# Designing a nanobody against a TerB family tellurite resistance protein, one change at a time

The target is the TerB family tellurite resistance protein from a Saprospiraceae bacterium.

Target sequence: MNKQRKPEAFYQKLAYLFYAVADADGKVEKKELVKLHEEVLAIWKAIDDSVDEFNTDLSFEIEAVFDWLEENQFSYKDALTEFKDYALEHRSLFDAEIRSKIMHTCRELAGVYRSISLQEENILHDIDRFLEIL

Starting nanobody, numbered sequentially along the chain: EVQLVESGGGLVQTGDSLRLSCAASGSNLENARIAWFRQAPGKQRELVARVLRRSPAAYADFAKVRFTISRDTAKQTVYLQMSSLRPEDTAVYYCAVFDPGRLYWGQGTQVTVSS

Predicted starting complex, target first:
Amino acid sequence: MNKQRKPEAFYQKLAYLFYAVADADGKVEKKELVKLHEEVLAIWKAIDDSVDEFNTDLSFEIEAVFDWLEENQFSYKDALTEFKDYALEHRSLFDAEIRSKIMHTCRELAGVYRSISLQEENILHDIDRFLEIL
Amino acid sequence: EVQLVESGGGLVQTGDSLRLSCAASGSNLENARIAWFRQAPGKQRELVARVLRRSPAAYADFAKVRFTISRDTAKQTVYLQMSSLRPEDTAVYYCAVFDPGRLYWGQGTQVTVSS
Repeated sequence: MNKQRKPEAFYQKLAYLFYAVADADGKVEKKELVKLHEEVLAIWKAIDDSVDEFNTDLSFEIEAVFDWLEENQFSYKDALTEFKDYALEHRSLFDAEIRSKIMHTCRELAGVYRSISLQEENILHDIDRFLEIL
Repeated sequence: EVQLVESGGGLVQTGDSLRLSCAASGSNLENARIAWFRQAPGKQRELVARVLRRSPAAYADFAKVRFTISRDTAKQTVYLQMSSLRPEDTAVYYCAVFDPGRLYWGQGTQVTVSS
């Protein structure tokens, strides 16, 4: 049994968090989707290193759900709440390595436009404190 | 109900090109979130290429240079154009459509690349 495998919902809820960061200023644009894809390839694709033929690489769902949340103009505050509720119910999925990867991706998404707004600084700080007390 | 049927697989030689097709019914492909995955023997099913509603197509690292995903909404068909094929590209290729909460899959089409 591969204890490193994450359930489908884990990838879906990461998308809620990443969307919340990207939408904090009220806009999600093409640059953020490009950056998200880069982060998925570099970080999130690799977190399940199982070669089990019954596995599927579910990291694509991070991008698909992010895109769907944007299409439906989902509230970034509701998206953040959805992620936080999931993380509290599934604390064991969020070890120190995962929490560090989450913060890295959140910071990369916030930095896409070269300057980080006060709103982005506030949401990043909130997420960092939340992840520290998980 | 979304139904997906892949076609265009076959046996080819190293260096060849091949175009896979995915015919969709029960969904409008114009704004759909669509991907090609592949599964080599003994390995997990992995993303090859995807297209989202508002972003340019994106690819796995192994596919970035050699493969192109496209869609033809008039024909309700998604394509994967593969070029410079290598033996490591041997796999069953699957078309998938994301609809909130799940992926819908076709049955797959076998691509075999001989050396």

Every structure and every binding outcome below is computed, not measured, so read each one as a prediction.

## p.Arg33Ser, p.Ala96Arg and p.Asp99Ser

After p.Arg33Ser, p.Ala96Arg and p.Asp99Ser, the binder is predicted to show a large loss in affinity relative to the starting design, which remains the current lead. Arg33, in CDR1, packs on the target's Ala64, Asp67 and Trp68 and forms salt bridges with its Asp67 and Glu71. Ala96 and Asp99, in CDR3, make no steady contact. The mutant has no reliable modelled placement, so its new contacts can't be read. Serine can't replace arginine's charge, which may contribute, but three changes came together.

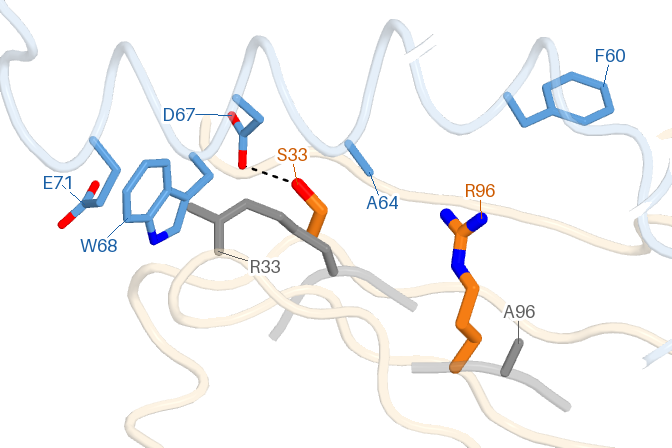
Close-up of p.Arg33Ser and p.Ala96Arg near target residues Phe60, Ala64, Asp67, Trp68 and Glu71, with the old side chains gray, the new ones orange and the target's residues blue. Here and below, any dashes link polar atoms that lie close in one sampled model; the description keeps to bonds found in a majority of the models.

## p.Arg33Ser and p.Ala96Arg

Bottom line on p.Arg33Ser and p.Ala96Arg: much poorer predicted binding, and the lead stays put. This is the previous mutant with Asp99 left alone, so p.Asp99Ser isn't needed for the loss. Again Arg33's salt bridges to the target's Asp67 and Glu71 are at stake, and again the model can't place the mutant dependably. Adding a positive charge at position 96 doesn't make up for removing one at 33, at least in this background.

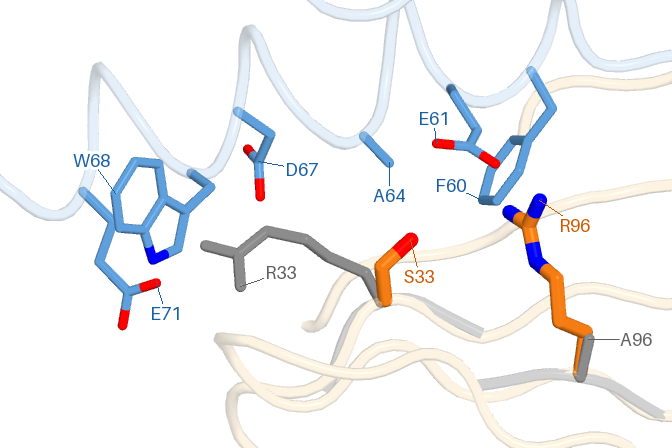
Close-up of p.Arg33Ser and p.Ala96Arg, laid onto the earlier design's pose, near target residues Ala64, Asp67, Trp68 and Glu71.

## p.Leu52Val, p.Pro56Gly and p.Phe98Leu

Given p.Leu52Val, p.Pro56Gly and p.Phe98Leu, binding to the target is predicted to drop sharply, and the lead is unchanged. In CDR2, Leu52 packs on the target's Glu63 and Asp67, while Pro56 only grazes its Lys30. In CDR3, Phe98 packs on the target's Glu61, Ala64 and Val65. No trustworthy pose emerges for the mutant. Valine is smaller than leucine, and leucine lacks phenylalanine's aromatic ring, so lost packing is a reasonable suspicion, though no single change can be blamed.

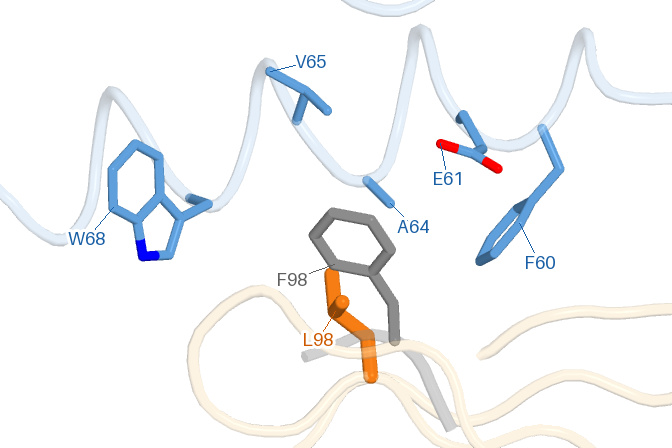
Close-up of p.Phe98Leu, laid onto the earlier design's pose, near target residues Glu61, Ala64, Val65 and Trp68.

## p.Leu52Asn and p.Arg53Phe

After p.Leu52Asn and p.Arg53Phe, the binder is predicted to show a large loss in affinity relative to the current lead, which is kept. Leu52 packs on the target's Glu63 and Asp67. Next to it, Arg53 forms salt bridges with the target's Glu70 and Glu71, and its backbone hydrogen-bonds to Asp67. The mutant's position is too uncertain to show what replaces these contacts. Asparagine is polar where leucine is greasy, which may weaken the packing, but the pair doesn't separate the two effects.

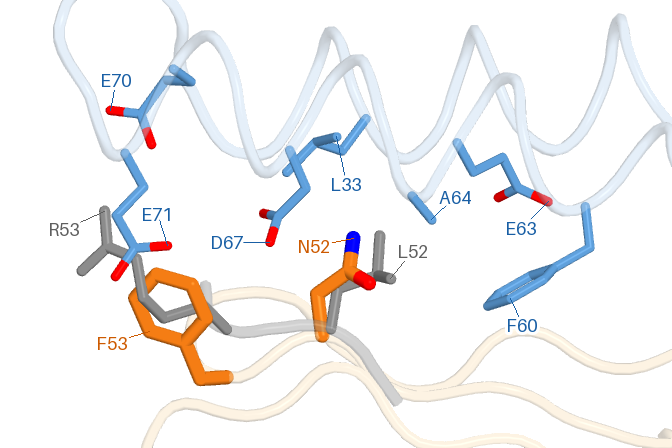
Close-up of p.Leu52Asn and p.Arg53Phe, laid onto the earlier design's pose, near target residues Glu63, Asp67, Glu70 and Glu71.

## p.Ser55His, p.Gly101Pro and p.Leu103Gln

Bottom line on p.Ser55His, p.Gly101Pro and p.Leu103Gln: much poorer predicted binding, with no change of lead. Ser55, in CDR2, packs on the target's Leu33. In CDR3, Gly101 brushes the target's Glu8 and Gln12, and Leu103 packs on its Phe60. The model offers no settled arrangement for the mutant. Glutamine is a polar stand-in for a hydrophobic side chain against Phe60, a plausible but unisolated cost.

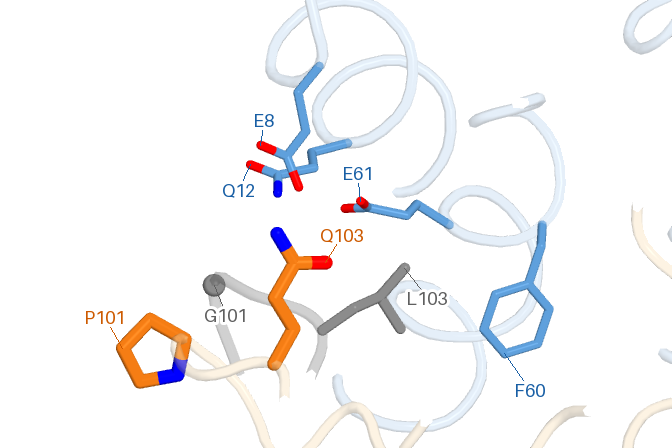
Close-up of p.Gly101Pro and p.Leu103Gln, laid onto the earlier design's pose, near target residues Glu8, Gln12, Phe60 and Glu61.

## p.Arg33Thr, p.Leu52Phe and p.Phe98Met

Given p.Arg33Thr, p.Leu52Phe and p.Phe98Met, predicted binding falls steeply, and the lead stands. The three positions cover neighboring ground: Arg33 on the target's Ala64, Asp67 and Trp68, Leu52 on its Glu63 and Asp67, and Phe98 on its Glu61, Ala64 and Val65. The mutant can't be placed with any confidence. Threonine has no charge, phenylalanine is bulkier than leucine, and methionine isn't aromatic; any of these could matter, and the trio can't say which does.

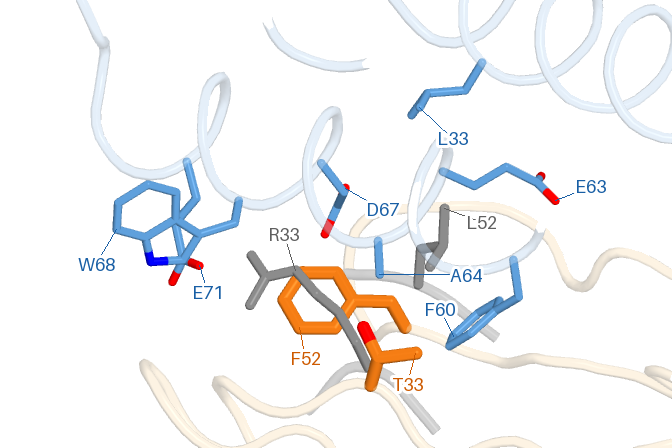
Close-up of p.Arg33Thr and p.Leu52Phe, laid onto the earlier design's pose, near target residues Glu63, Ala64, Asp67, Trp68 and Glu71.

## p.Leu52Gly, p.Ser55Arg and p.Tyr59Phe

After p.Leu52Gly, p.Ser55Arg and p.Tyr59Phe, the binder is predicted to show a large loss in affinity relative to the current lead, which holds. All three sit in CDR2. Leu52 packs on the target's Glu63 and Asp67, Ser55 packs on its Leu33, and Tyr59 uses its backbone to hydrogen-bond to His37. Phenylalanine still has a backbone, so that last contact isn't ruled out by chemistry. Glycine, however, has no side chain to pack with, a likely handicap. The mutant's own pose is unclear.

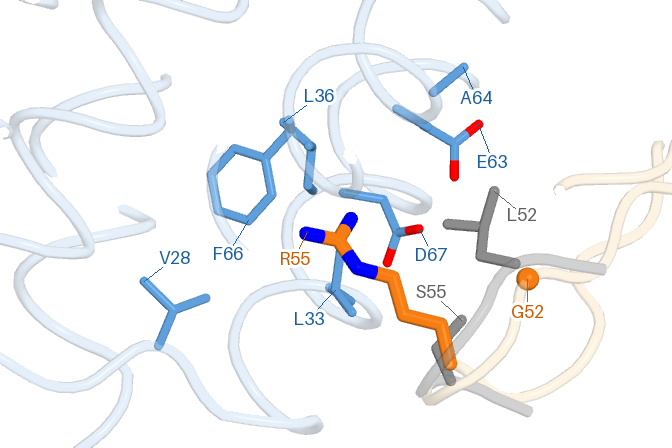
Close-up of p.Leu52Gly and p.Ser55Arg, laid onto the earlier design's pose, near target residues Val28, Leu33, Glu63 and Asp67.

## p.Arg33Ser, p.Ala58Ile and p.Ala96Arg

Bottom line on p.Arg33Ser, p.Ala58Ile and p.Ala96Arg: much improved predicted binding, and this mutant becomes the current lead. Two of its changes failed as a pair earlier, so p.Ala58Ile is what separates the two predictions. In CDR2, Ala58 packs on the target's His37; Ile58 reaches both Leu33 and His37. Ser33 gives up the salt bridges but hydrogen-bonds to the backbone of the target's Ala64, and Arg96 packs on Ala64. The whole binder shifts, with Asn31's backbone now bonding to the target's Asn72. Isoleucine's larger hydrophobic surface probably helps to anchor this new pose.

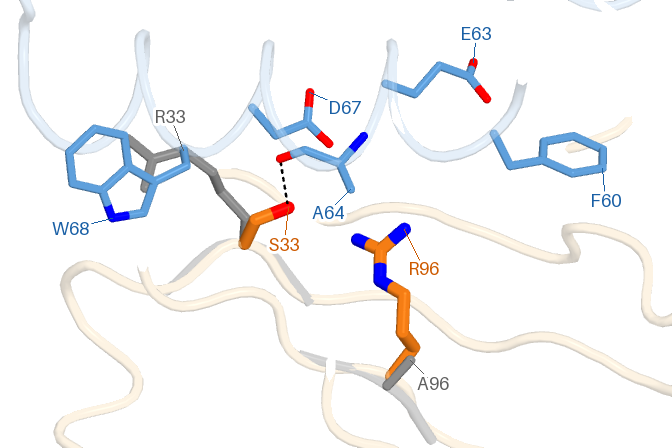
Close-up of p.Arg33Ser and p.Ala96Arg, with the old binder laid onto the new pose, near target residues Ala64, Asp67 and Trp68.

## p.Pro56Glu and p.Arg96Leu

Given p.Pro56Glu and p.Arg96Leu, binding to the target is predicted to weaken, so neither change is kept. Pro56 packs on the target's Lys30; Glu56 packs on Lys30 and Leu33. Arg96 packs on the target's Ala64, whereas Leu96 turns to Phe60. Around them, Leu103 and Trp105 gain packing on Phe60, while Leu47 loses it and Phe98 leaves Ala64. Contacts are traded rather than simply lost, and they don't clearly explain the decline.

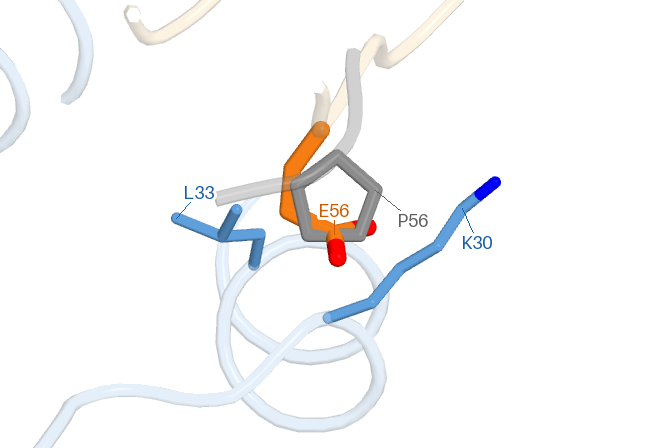
Close-up of p.Pro56Glu near target residues Lys30 and Leu33.

## p.Arg53Tyr and p.Phe98Tyr

After p.Arg53Tyr and p.Phe98Tyr, the binder is predicted to show rough parity in affinity with the current lead, which is retained. In the shifted pose, Arg53 meets the target's Glu71 through a backbone hydrogen bond, a side-chain hydrogen bond to Glu71's backbone, and a salt bridge. Tyr53 keeps only the first. Tyr98 packs on the target's Ala64, Val65 and Trp68 just as Phe98 does, probably because it is still aromatic.

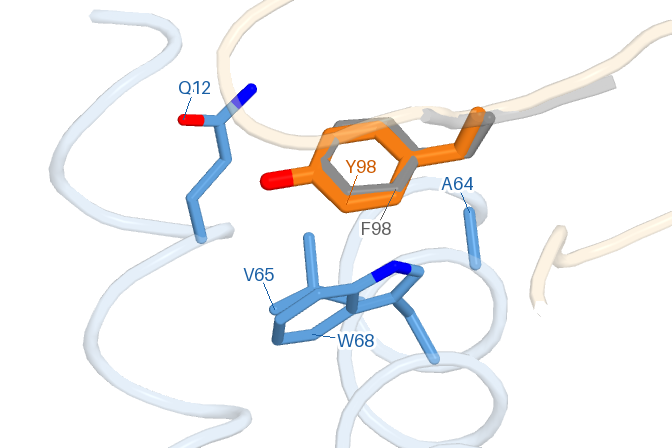
Close-up of p.Phe98Tyr near target residues Gln12, Ala64, Val65 and Trp68.

## p.Val51Arg and p.Phe98Tyr

Bottom line on p.Val51Arg and p.Phe98Tyr: poorer predicted binding, and the lead is unchanged. Tyr98 again matches Phe98's packing on the target's Ala64, Val65 and Trp68. Val51, in CDR2, lies at the edge of the target's Glu71, and Arg51 touches it just as lightly. Since Tyr98 also appears in a mutant that holds level, suspicion falls on Arg51, but the contacts don't show why it would hurt.

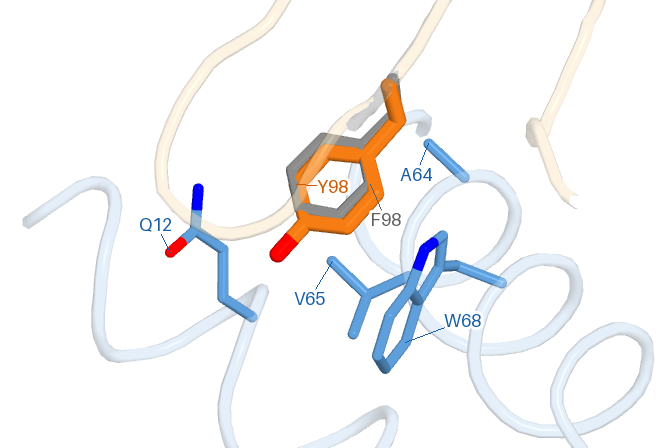
Close-up of p.Phe98Tyr near target residues Gln12, Ala64, Val65 and Trp68.

## p.Arg53Ser and p.Pro100Gln

Given p.Arg53Ser and p.Pro100Gln, binding to the target is predicted to rise, and both changes carry forward in a new lead. Ser53 keeps the backbone hydrogen bond to the target's Glu71 and adds another hydrogen bond to that residue, replacing Arg53's salt bridge. In CDR3, Pro100 packs on the target's Trp68, while Gln100 only skims it. Elsewhere, Ser33 gains packing on Ala64, and Arg50's side chain hydrogen-bonds to Leu33's backbone. Serine's small polar side chain seems to suit Glu71, though the two changes aren't separated.

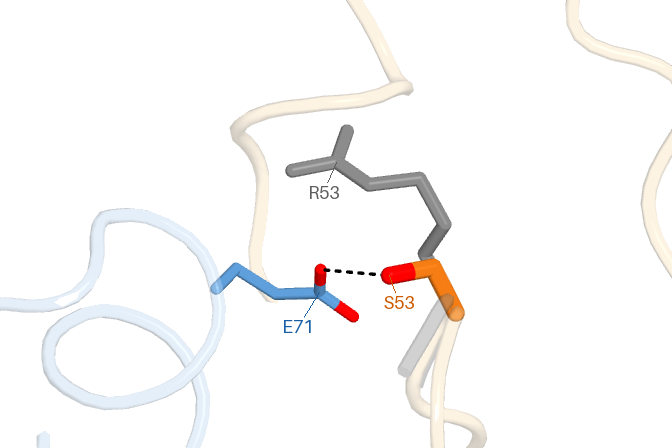
Close-up of p.Arg53Ser near target residue Glu71.

## p.Ser55Pro and p.Phe98Leu

After p.Ser55Pro and p.Phe98Leu, the binder is predicted to show a large loss in affinity relative to the current lead, which stays. Ser55 now touches the target's Val28 and Leu33 only lightly, while Phe98 packs on its Val65 and Trp68. No convincing pose survives the changes. Leucine offers no aromatic ring to Trp68, a possible reason, but proline at 55 may share the blame.

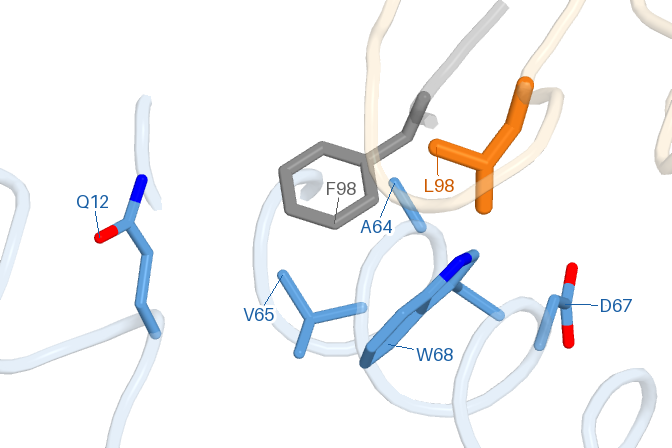
Close-up of p.Phe98Leu near target residues Ala64, Val65, Asp67 and Trp68.

## p.Asn31Met, p.Arg50Leu and p.Gln100Met

Bottom line on p.Asn31Met, p.Arg50Leu and p.Gln100Met: much poorer predicted binding, and the lead remains. Arg50, in CDR2, forms salt bridges with the target's Glu63 and Asp67 and hydrogen-bonds to Leu33's backbone. Asn31's backbone bonds to the target's Asn72, and Gln100 just meets Trp68. The mutant's placement is unresolved. Uncharged leucine can't make Arg50's salt bridges, which is the clearest likely cost, though not an isolated one.

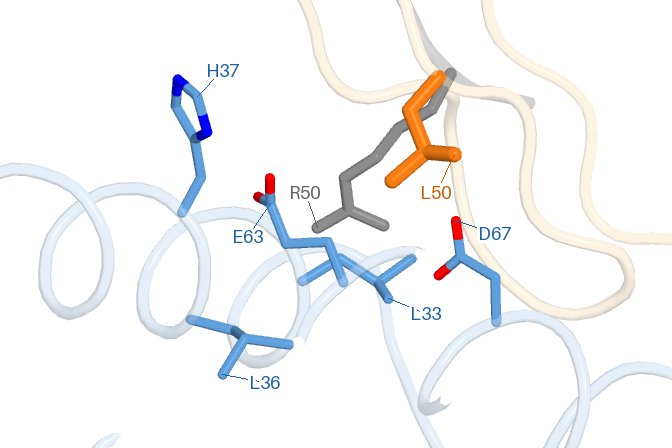
Close-up of p.Arg50Leu, laid onto the earlier design's pose, near target residues Leu33, His37, Glu63 and Asp67.

## p.Glu30Lys and p.Gln100Tyr

Given p.Glu30Lys and p.Gln100Tyr, predicted binding stays about level, and the lead isn't replaced. Glu30, in CDR1, sits at the fringe of the target's Glu71, and Lys30 makes the same slight contact. Tyr100 packs on the target's Trp68, where Gln100 barely reaches. Even with that added aromatic packing, the prediction doesn't move, so contact with Trp68 from position 100 seems to be optional.

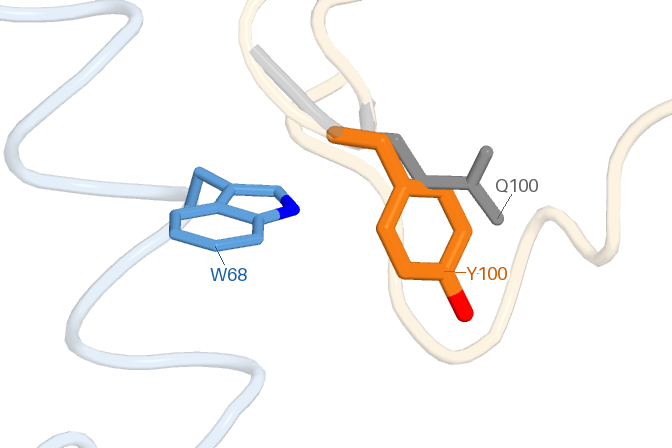
Close-up of p.Gln100Tyr near target residue Trp68.

## p.Arg50Pro and p.Leu52Ile

After p.Arg50Pro and p.Leu52Ile, the binder is predicted to show a large loss in affinity relative to the current lead. Arg50's bonds to the target's Leu33, Glu63 and Asp67 vanish, as does Leu52's packing on Leu33, Asp67, Glu70 and Glu71. Neither new residue makes steady contact. Ser33 gains a hydrogen bond to Asp67 and Arg54 packs on Glu71, but Arg96 leaves Ala64. Proline can't supply arginine's charge, which probably matters, while isoleucine's share is unknown.

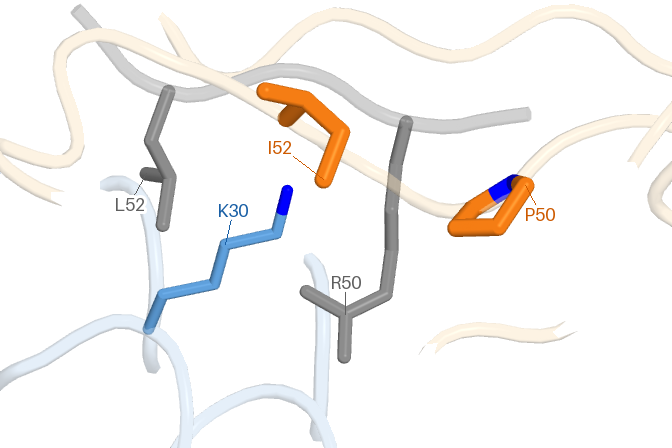
Close-up of p.Arg50Pro and p.Leu52Ile, with the old binder laid onto the new pose, near target residue Lys30.

## The overall best

The best design is the mutant that added p.Arg53Ser and p.Pro100Gln to p.Arg33Ser, p.Ala58Ile and p.Ala96Arg. Its predicted binding is far better than the starting design's.

Final nanobody: EVQLVESGGGLVQTGDSLRLSCAASGSNLENASIAWFRQAPGKQRELVARVLSRSPAIYADFAKVRFTISRDTAKQTVYLQMSSLRPEDTAVYYCRVFDQGRLYWGQGTQVTVSS

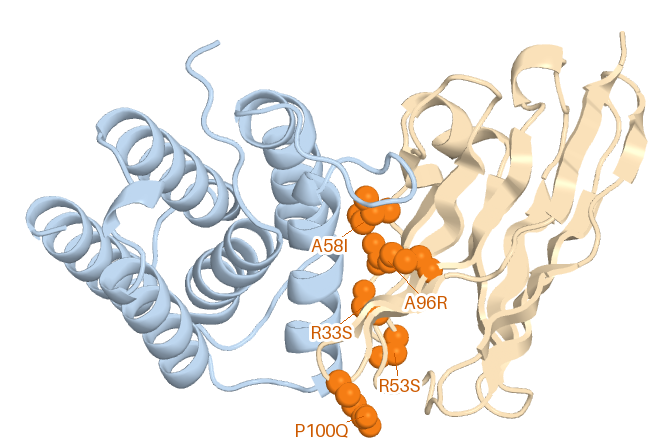
The whole final complex, with the target pale blue, the binder pale orange and the side chains that differ from the start shown as orange spheres.

## What this target wants from a binder

The predictions favor a hydrophobic side chain at position 58, packed against the target's Leu33, Val34 and His37. This is the best-supported lesson, because isoleucine there separates a failed mutant from a successful one.

They also favor arginine at 50, facing the acidic Glu63 and Asp67; leucine and proline both appear in large losses. Not every arginine near an acid is needed, though. Serine works at 33 alongside Ile58 and Arg96, and at 53 both serine and tyrosine are tolerated while the backbone bond to Glu71 persists.

Position 98 looks best aromatic, against Val65 and Trp68: tyrosine keeps the packing, while leucine and methionine appear only in large losses. Leucine is the safe choice at 52, since valine, asparagine, phenylalanine, glycine and isoleucine all feature in failures, though always with other changes. Position 100 is more forgiving, accepting proline, glutamine or tyrosine.

Avoid altering Ser55 without good reason, and be wary of arginine at 51 and leucine at 96; these cautions rest on combined changes. Finally, the untested framework residues Phe37, Arg45, Leu47 and Trp105 pack around the target's Phe54, Thr56 and Phe60, so keeping them is the prudent course.